Q: The target is a putative quinol monooxygenase from Vitreimonas, possibly just one domain of it.

Target sequence: MVWEVLREPHPSKSAHSAAVCLVVRAEARNGAEERVGKLLREFAYQVRNDELGCDSYVVTRLMGADGHFAAHARFVDFTAFRAHGETEHLESLLDRLTPLLASPFSMEIYFEL

Starting nanobody: QVQLVESGGGLVQAGGSLRLSCAVSGRTYLVFFVGWFRQAPGKEREFVAGIGWRDGNTYVADSAKGRFTISRDNAKNSVYLQMDSLKPEDTALYYCAASKKFYVVDPSDTSEYNYWGQGTQVTVSS

Structure prediction before any mutation:
């Protein structure tokens, strides 16, 4: 079993100070692989440039599978992560990306130890 | 842009059951969390249960634990609240609400939610 229950720990002061890591996985529908990759790369540049709380945002492609992508991101703290989720450029990405995906994307959220 | 429509309310005797449905439509890909709230006359809106739209993690208020079960059907863009062992105290207008936030810090905080339904009445007679 590789999946894990995603939830924020019950709010605590230490959880709010830790960096937040995000793992997103997306599968492009057949024929949309290049467009999904381009959209994700453009989005990553936008996050890195426009969000001061973003330490890194890296888009990757699954080895041997052109239509499977992952994004790996680190935000300086929970406040920065929340701000990322409220940006207009994220909403714009979701509008453009959704019709190109084979299934809904998955997202896992971690506090850095 | 996101619409929520509740259904399944009604009149039921104490000890009975009801299943509420919340149909989510519009730009459903913006929704990351759905919660059920209820409001009795003269009282504040209170959290009942919530579910993560993508991860399926559930949250149930203490007053509803063991009696109410929340579930989702992503193919139908719907969330369900199965309410068993109903009590007169459960009489209220039940609302579903949806959040655009990737992570809801406090599912019971109404400010976490961006979209609200019109509500469906549940009345439990003694």

How does this binder sit?

A: All structures and binding effects here are computed, not measured in a laboratory. Numbering runs sequentially along each chain rather than following an antibody scheme.

The binder lies mainly against a helical surface. Its CDR1 residues Tyr29, Leu30 and Phe32 cover the region around target Leu94, while CDR3 residues Phe102, Tyr103 and Val105 cover the region around target Phe78 and Phe81. Salt bridges join binder Arg27 to target Glu91 and Asp95, binder Lys100 to Glu91, and binder Glu112 to target Arg82. In CDR2, Arg54 meets target Phe105.

Q: With that design as the baseline, is the prediction gain, loss or no change from p.Tyr59Trp?

A: No change. In CDR2, Tyr59 only grazes target Leu6, and the larger tryptophan finds no lasting partner. The baseline stays.

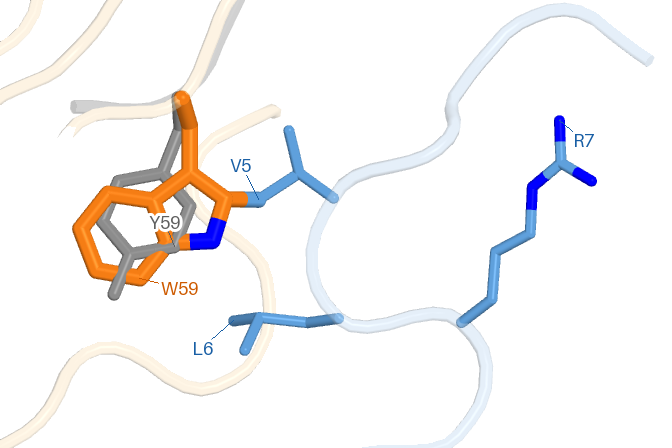
The p.Tyr59Trp edit near target Val5, Leu6 and Arg7, with the old side chain gray, the new one orange and target residues blue. The close-ups each come from a single predicted structure, whose polar contacts are dashed; only those that persist from model to model count as bonds in the text.

Q: Would p.Tyr59Phe with p.Lys100Glu be a gain or a loss for binding?

A: A predicted loss, so neither is kept. The pose moves, Phe59 merely brushes target Trp3, and CDR3 position 100 loses its salt bridge to target Glu91. Placing an acid near an acid is the likelier cause, though the pair cannot be separated.

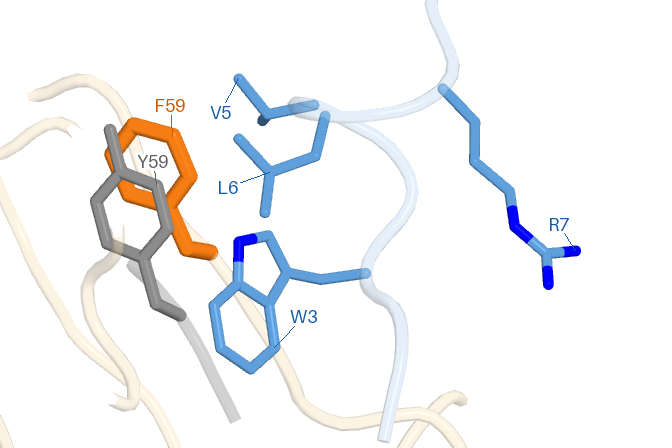
The p.Tyr59Phe edit near target Trp3, Val5, Leu6 and Arg7.

Q: Would you expect p.Glu112Gln to destabilise the complex?

A: Yes, it is likely destabilised, and the edit is dropped. Glu112 in CDR3 pairs with target Arg82, whereas the glutamine design has no reliable placement. The side chains are similar in size, so the charge probably matters.

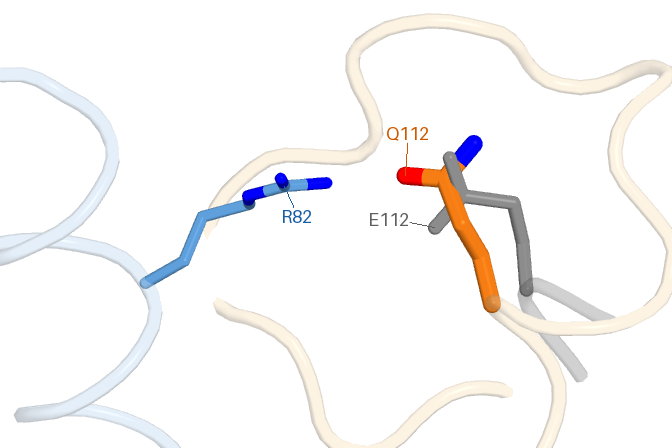
The p.Glu112Gln edit near target Arg82.

Q: Would p.Tyr29His disrupt binding?

A: No, it enhances predicted binding and becomes the baseline. Like tyrosine, histidine rests against target Leu94, Asp95 and Thr98 and hydrogen-bonds to Asp95. Binder Phe32 loses touch with target Met107. A smaller polar ring may suit this partly acidic spot, but the contacts do not explain the gain.

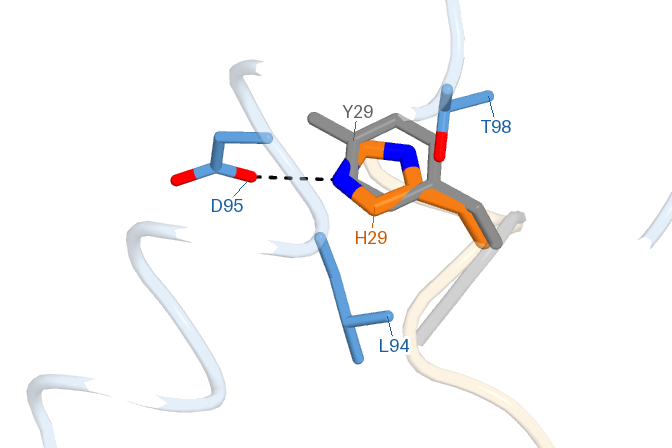
The p.Tyr29His edit near target Leu94, Asp95 and Thr98.

Q: Does p.Phe32Leu improve binding?

A: No, predicted binding worsens, and Phe32 stays. Its ring lies against target Leu94 and Phe105. With leucine the binder moves, and both Leu32 and binder Phe102 meet target Trp3. The phenyl ring seems to help hold CDR1 on its hydrophobic patch.

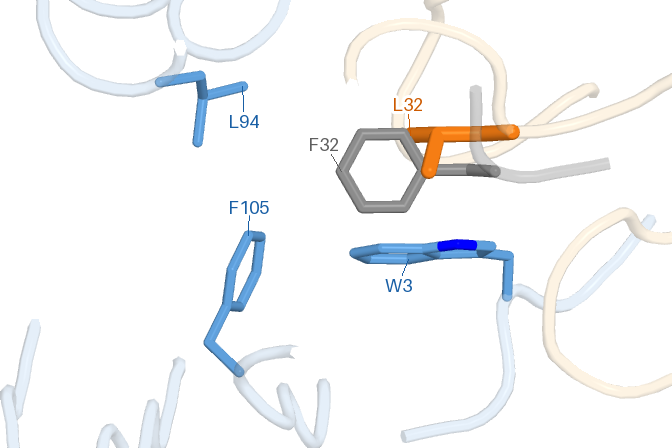
The p.Phe32Leu edit with target Trp3, Leu94 and Phe105.

Q: Choose one label for p.Tyr103Phe: beneficial, detrimental or neutral.

A: Neutral in the prediction, leaving the baseline as it is. Phenylalanine retains tyrosine's contacts with target Phe78 and Phe81 and, in an altered pose, adds Val5, Leu6 and Ile109. The hydroxyl appears dispensable, and the extra contacts bring no advantage.

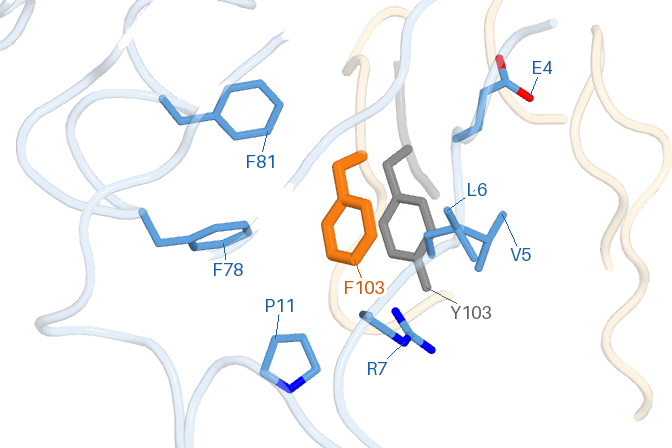
The p.Tyr103Phe edit near target Val5, Leu6, Phe78 and Phe81.

Q: Gain, loss or no change from p.Lys100Phe?

A: A predicted loss, so Lys100 remains. The salt bridge to target Glu91 disappears, the ring finds no stable contact, and the binder repositions, although its Phe32 regains target Met107. This single edit supports the value of a positive charge facing Glu91.

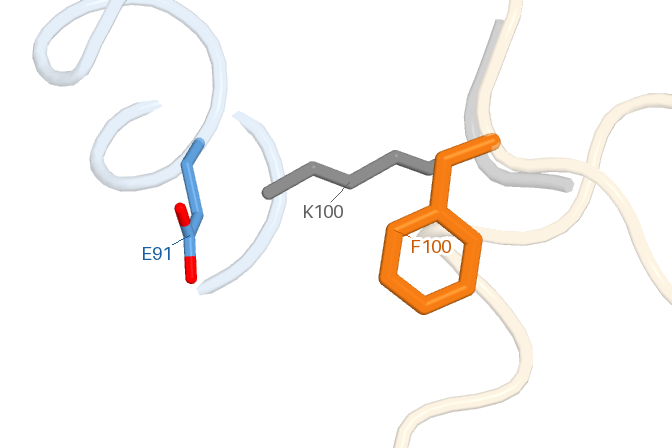
The p.Lys100Phe edit near target Glu91.

Q: Would p.Tyr103Leu be a gain or a loss?

A: Neither, as modelled, and it is not adopted. Leucine still meets target Phe78 and Phe81, and in a changed pose reaches Trp3 through Leu6. Binder Phe33 touches target Val5, and binder Arg54 gains a backbone hydrogen bond with target Glu4, but binder Asp55 comes near that same acid. On this baseline, a nonaromatic hydrophobic side chain seems sufficient.

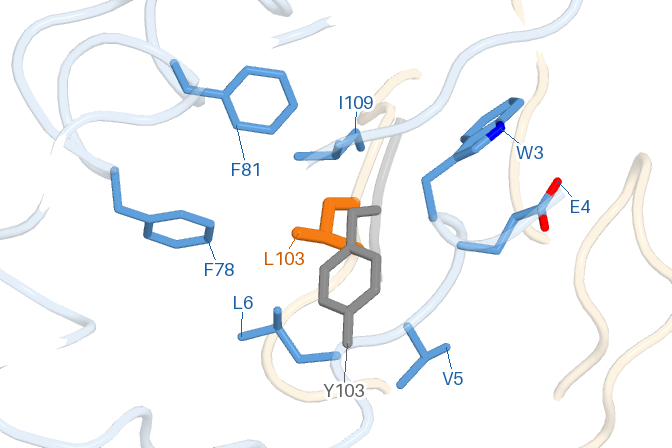
The p.Tyr103Leu edit near target Trp3, Glu4, Val5, Leu6, Phe78 and Phe81.

Q: Would you expect p.Phe102Leu to destabilise the complex?

A: No, it is likely stabilised, and the edit joins p.Tyr29His in the baseline. Leucine keeps phenylalanine's contacts with target Phe81, Gly85, Leu90 and Met107. As the pose adjusts, binder Tyr103 gains a backbone hydrogen bond with target Arg82 and contact with Ile109. The smaller side chain may let CDR3 settle more snugly.

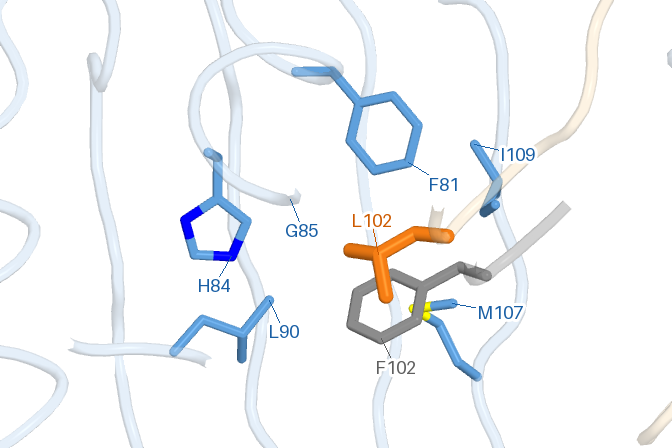
The p.Phe102Leu edit near target Phe81, Gly85, Leu90 and Met107.

Q: Would p.Val104Leu disrupt binding?

A: No, predicted binding looks undisturbed, and the baseline holds. Val104 in CDR3 only skims target Arg82, and leucine has no consistent contact. A new salt bridge between binder Lys101 and target Glu86 yields no net benefit.

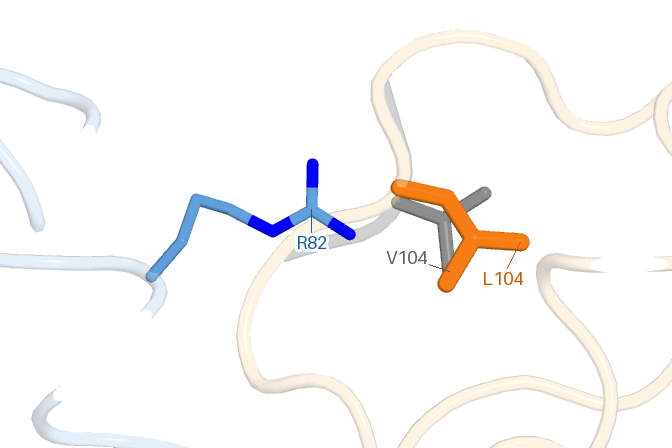
The p.Val104Leu edit near target Arg82.

Q: Does p.Leu30Gly improve binding?

A: No, predicted binding is far worse, and Leu30 is retained. Leucine lies against target Glu91 and Leu94, while glycine hardly reaches Leu94. The pose changes and binder His29 loses its hydrogen bond to target Asp95, though binder Arg27 adds contacts with target Glu88 and Glu91. Removing the side chain probably costs packing and loosens CDR1.

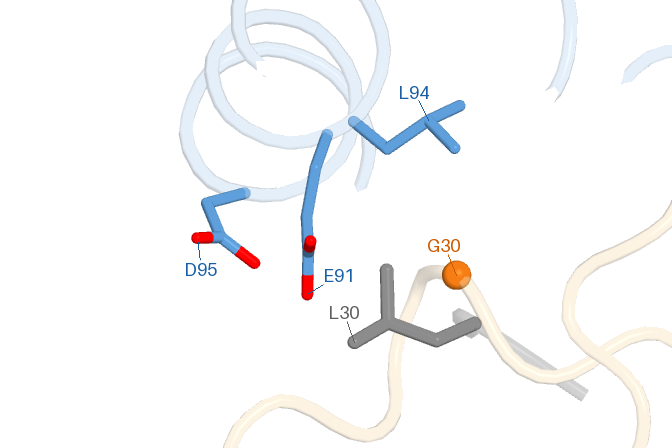
The p.Leu30Gly edit near target Glu91, Leu94 and Asp95.

Q: Which label fits p.Phe32Tyr with p.Tyr59Trp: beneficial, detrimental or neutral?

A: Detrimental in the prediction, so both are dropped. Position 32 goes from packing against target Leu94, Phe105 and Met107 to grazing them, and position 59 remains unengaged. Binder Arg27 gains packing against target Glu91, but binder Tyr103 loses its backbone hydrogen bond. Since p.Tyr59Trp was neutral on the starting design, a hydroxyl in a hydrophobic patch is the likelier problem.

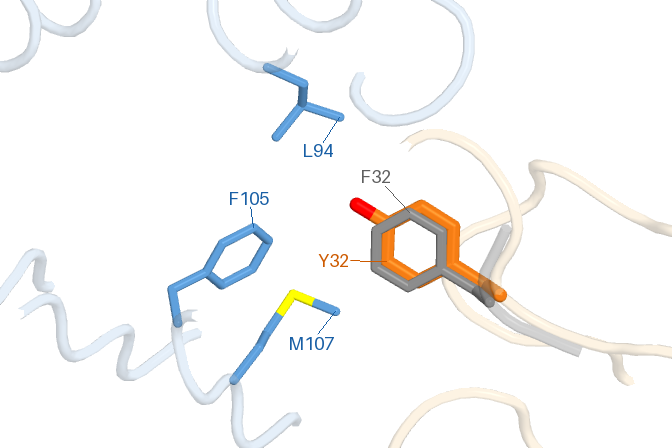
The p.Phe32Tyr edit near target Leu94, Phe105 and Met107.

Q: Gain, loss or no change from p.Leu102Ser with p.Tyr103Arg?

A: A large predicted loss, and the baseline stands. The original side chains together cover target Phe78, Phe81, Leu90, Met107 and Ile109, while the new design has no dependable pose. A small polar residue and a charged one presumably suit this greasy surface poorly, though their separate effects are unknown.

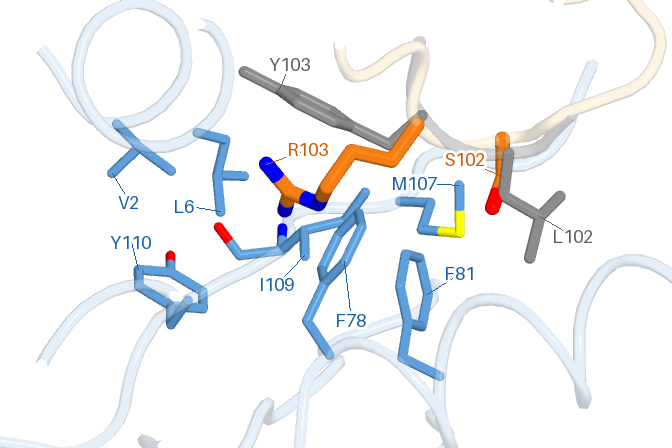
The p.Leu102Ser and p.Tyr103Arg edits, laid onto the earlier design's pose, near target Phe78, Phe81, Met107 and Ile109.

Q: Would p.Leu30Tyr with p.Tyr59Trp be a gain or a loss?

A: A large loss is predicted, and neither is kept. Tyr30 preserves leucine's contacts and adds hydrogen bonds to target Glu91 and Asp95, Trp59 stays uninvolved, and binder Arg54 picks up target Ser106 and Met107. However, binder Arg27 and Lys100 lose their salt bridges to Glu91, as does binder Glu112 to target Arg82. The bulky tyrosine may disturb that network, though it is not tried alone.

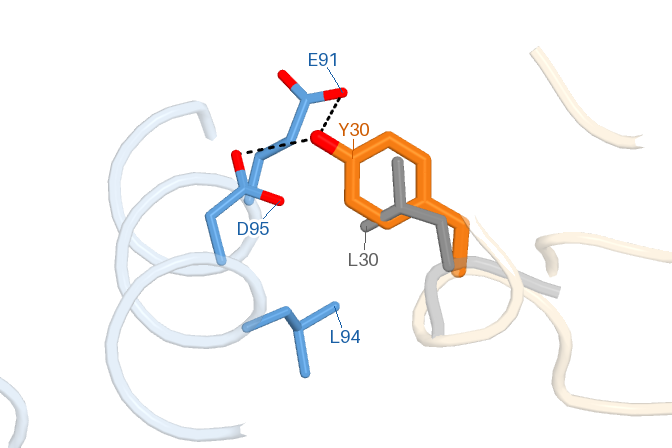
The p.Leu30Tyr edit near target Glu91, Leu94 and Asp95.

Q: Would you expect p.Tyr103Gln with p.Glu112Tyr to destabilise the complex?

A: Yes, it is likely destabilised severely, so both are discarded. The edits remove the ring lying on target Phe78, Phe81 and Ile109 and the charge paired with Arg82, and no trustworthy pose emerges. Either could contribute.

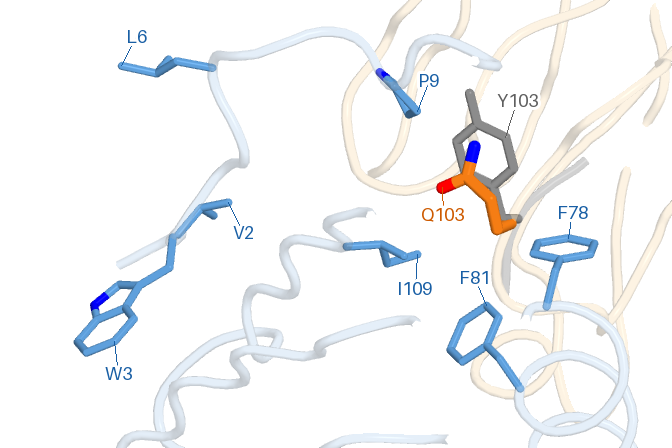
The p.Tyr103Gln edit with target Phe78, Phe81 and Ile109.

Q: Would p.Leu30Ser with p.Pro107Gln disrupt binding?

A: Yes, predicted binding is disrupted, and the baseline is unchanged. Serine gives up leucine's contacts with target Glu91 and Leu94, and binder Glu112 loses its salt bridge. CDR3 position 107 has no lasting contact either way, but replacing proline could loosen the loop, so both edits remain suspect.

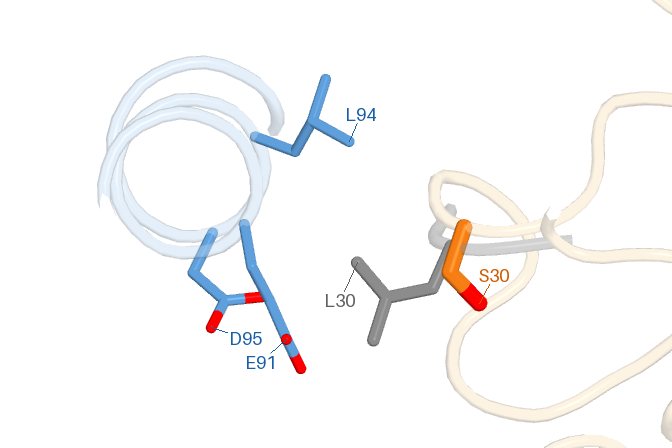
The p.Leu30Ser edit near target Glu91, Leu94 and Asp95.

Q: Does p.Arg54Asn with p.Lys101Arg improve binding?

A: Yes, according to the prediction, and both enter the baseline. Arg54 lies against target Phe105 and hydrogen-bonds to its backbone, whereas Asn54 only brushes target Pro104. In CDR3, Arg101 remains near the like charge of target Arg82, as lysine is, but also packs against it. Arginines can stack despite their charges, which may help, but neither edit can be credited alone.

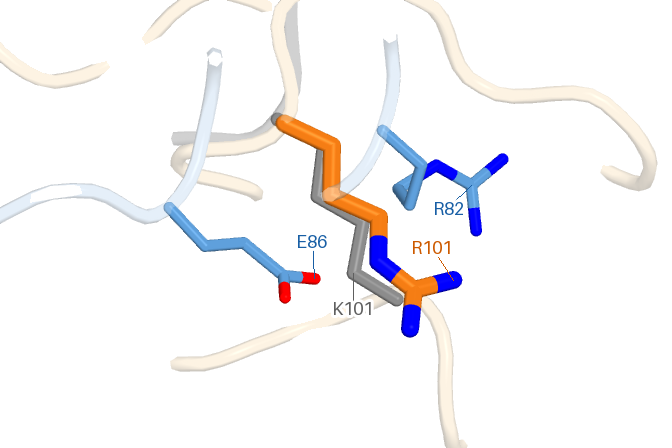
The p.Lys101Arg edit near target Arg82 and Glu86.

Q: Is p.Asp55Ser with p.Tyr103Leu beneficial, detrimental or neutral?

A: Detrimental, as modelled, so neither carries forward. CDR2 position 55 has no stable contact before or after. Leu103 still meets target Phe78, Phe81 and Ile109, but the pose moves and the backbone hydrogen bond with Arg82 is gone. Leucine's earlier neutral result comes from a baseline lacking that bond, so the loss may reflect this difference, the serine, or both.

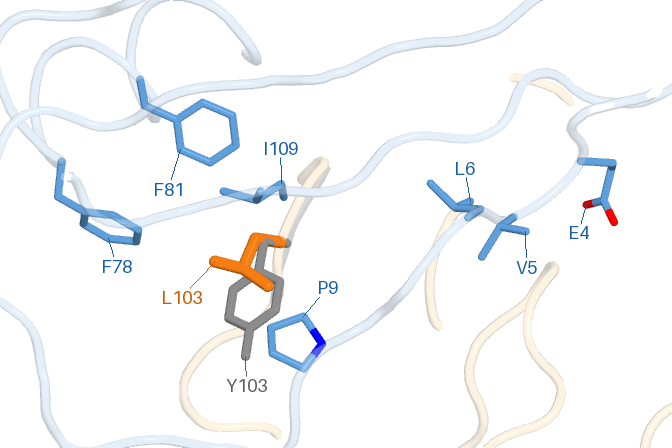
The p.Tyr103Leu edit near target Phe78, Phe81 and Ile109.

Q: Which design is best overall?

A: The one combining p.Tyr29His, p.Arg54Asn, p.Lys101Arg and p.Phe102Leu. Its predicted binding is far better than the starting design's, and its interface is modelled with confidence.

Final sequence: QVQLVESGGGLVQAGGSLRLSCAVSGRTHLVFFVGWFRQAPGKEREFVAGIGWNDGNTYVADSAKGRFTISRDNAKNSVYLQMDSLKPEDTALYYCAASKRLYVVDPSDTSEYNYWGQGTQVTVSS

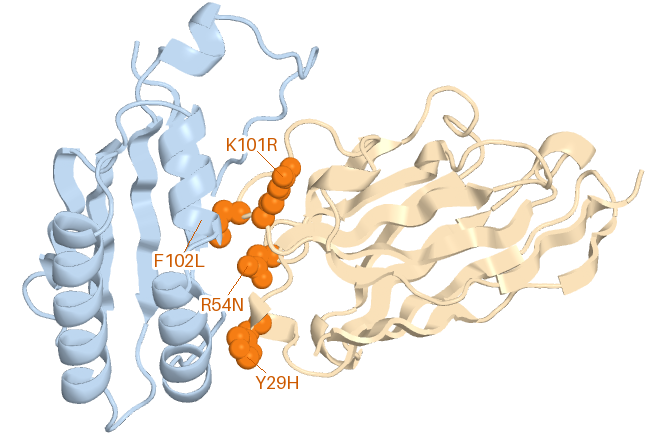
The whole final complex, with the target pale blue, the binder pale orange and side chains that differ from the start as orange spheres.

Q: What does this target want from a binder?

A: The predictions favor hydrophobic packing flanked by complementary charges. In CDR1, they favor histidine at 29 beside target Asp95, leucine at 30 against target Glu91 and Leu94, and phenylalanine at 32 against Leu94 and Phe105. In CDR3, they favor leucine at 102 among target Phe81, Leu90 and Met107, and a hydrophobic residue at 103 against Phe78 and Phe81, with tyrosine the safest choice.

Positive charges at binder positions 27 and 100 face the target's acidic Glu91 and Asp95. Binder Glu112 is also worth keeping, although its bridge to target Arg82 is not a clear feature of the final model. Asn54 and Arg101 are supported only as a pair.

The predictions argue against a tiny or bulky residue at 30, leucine or tyrosine at 32, removing the charge at 100 or 112, and polar replacements at 102 and 103, though some of that evidence comes from paired edits. Enlarging the peripheral side chains at 59 or 104 brings no predicted benefit.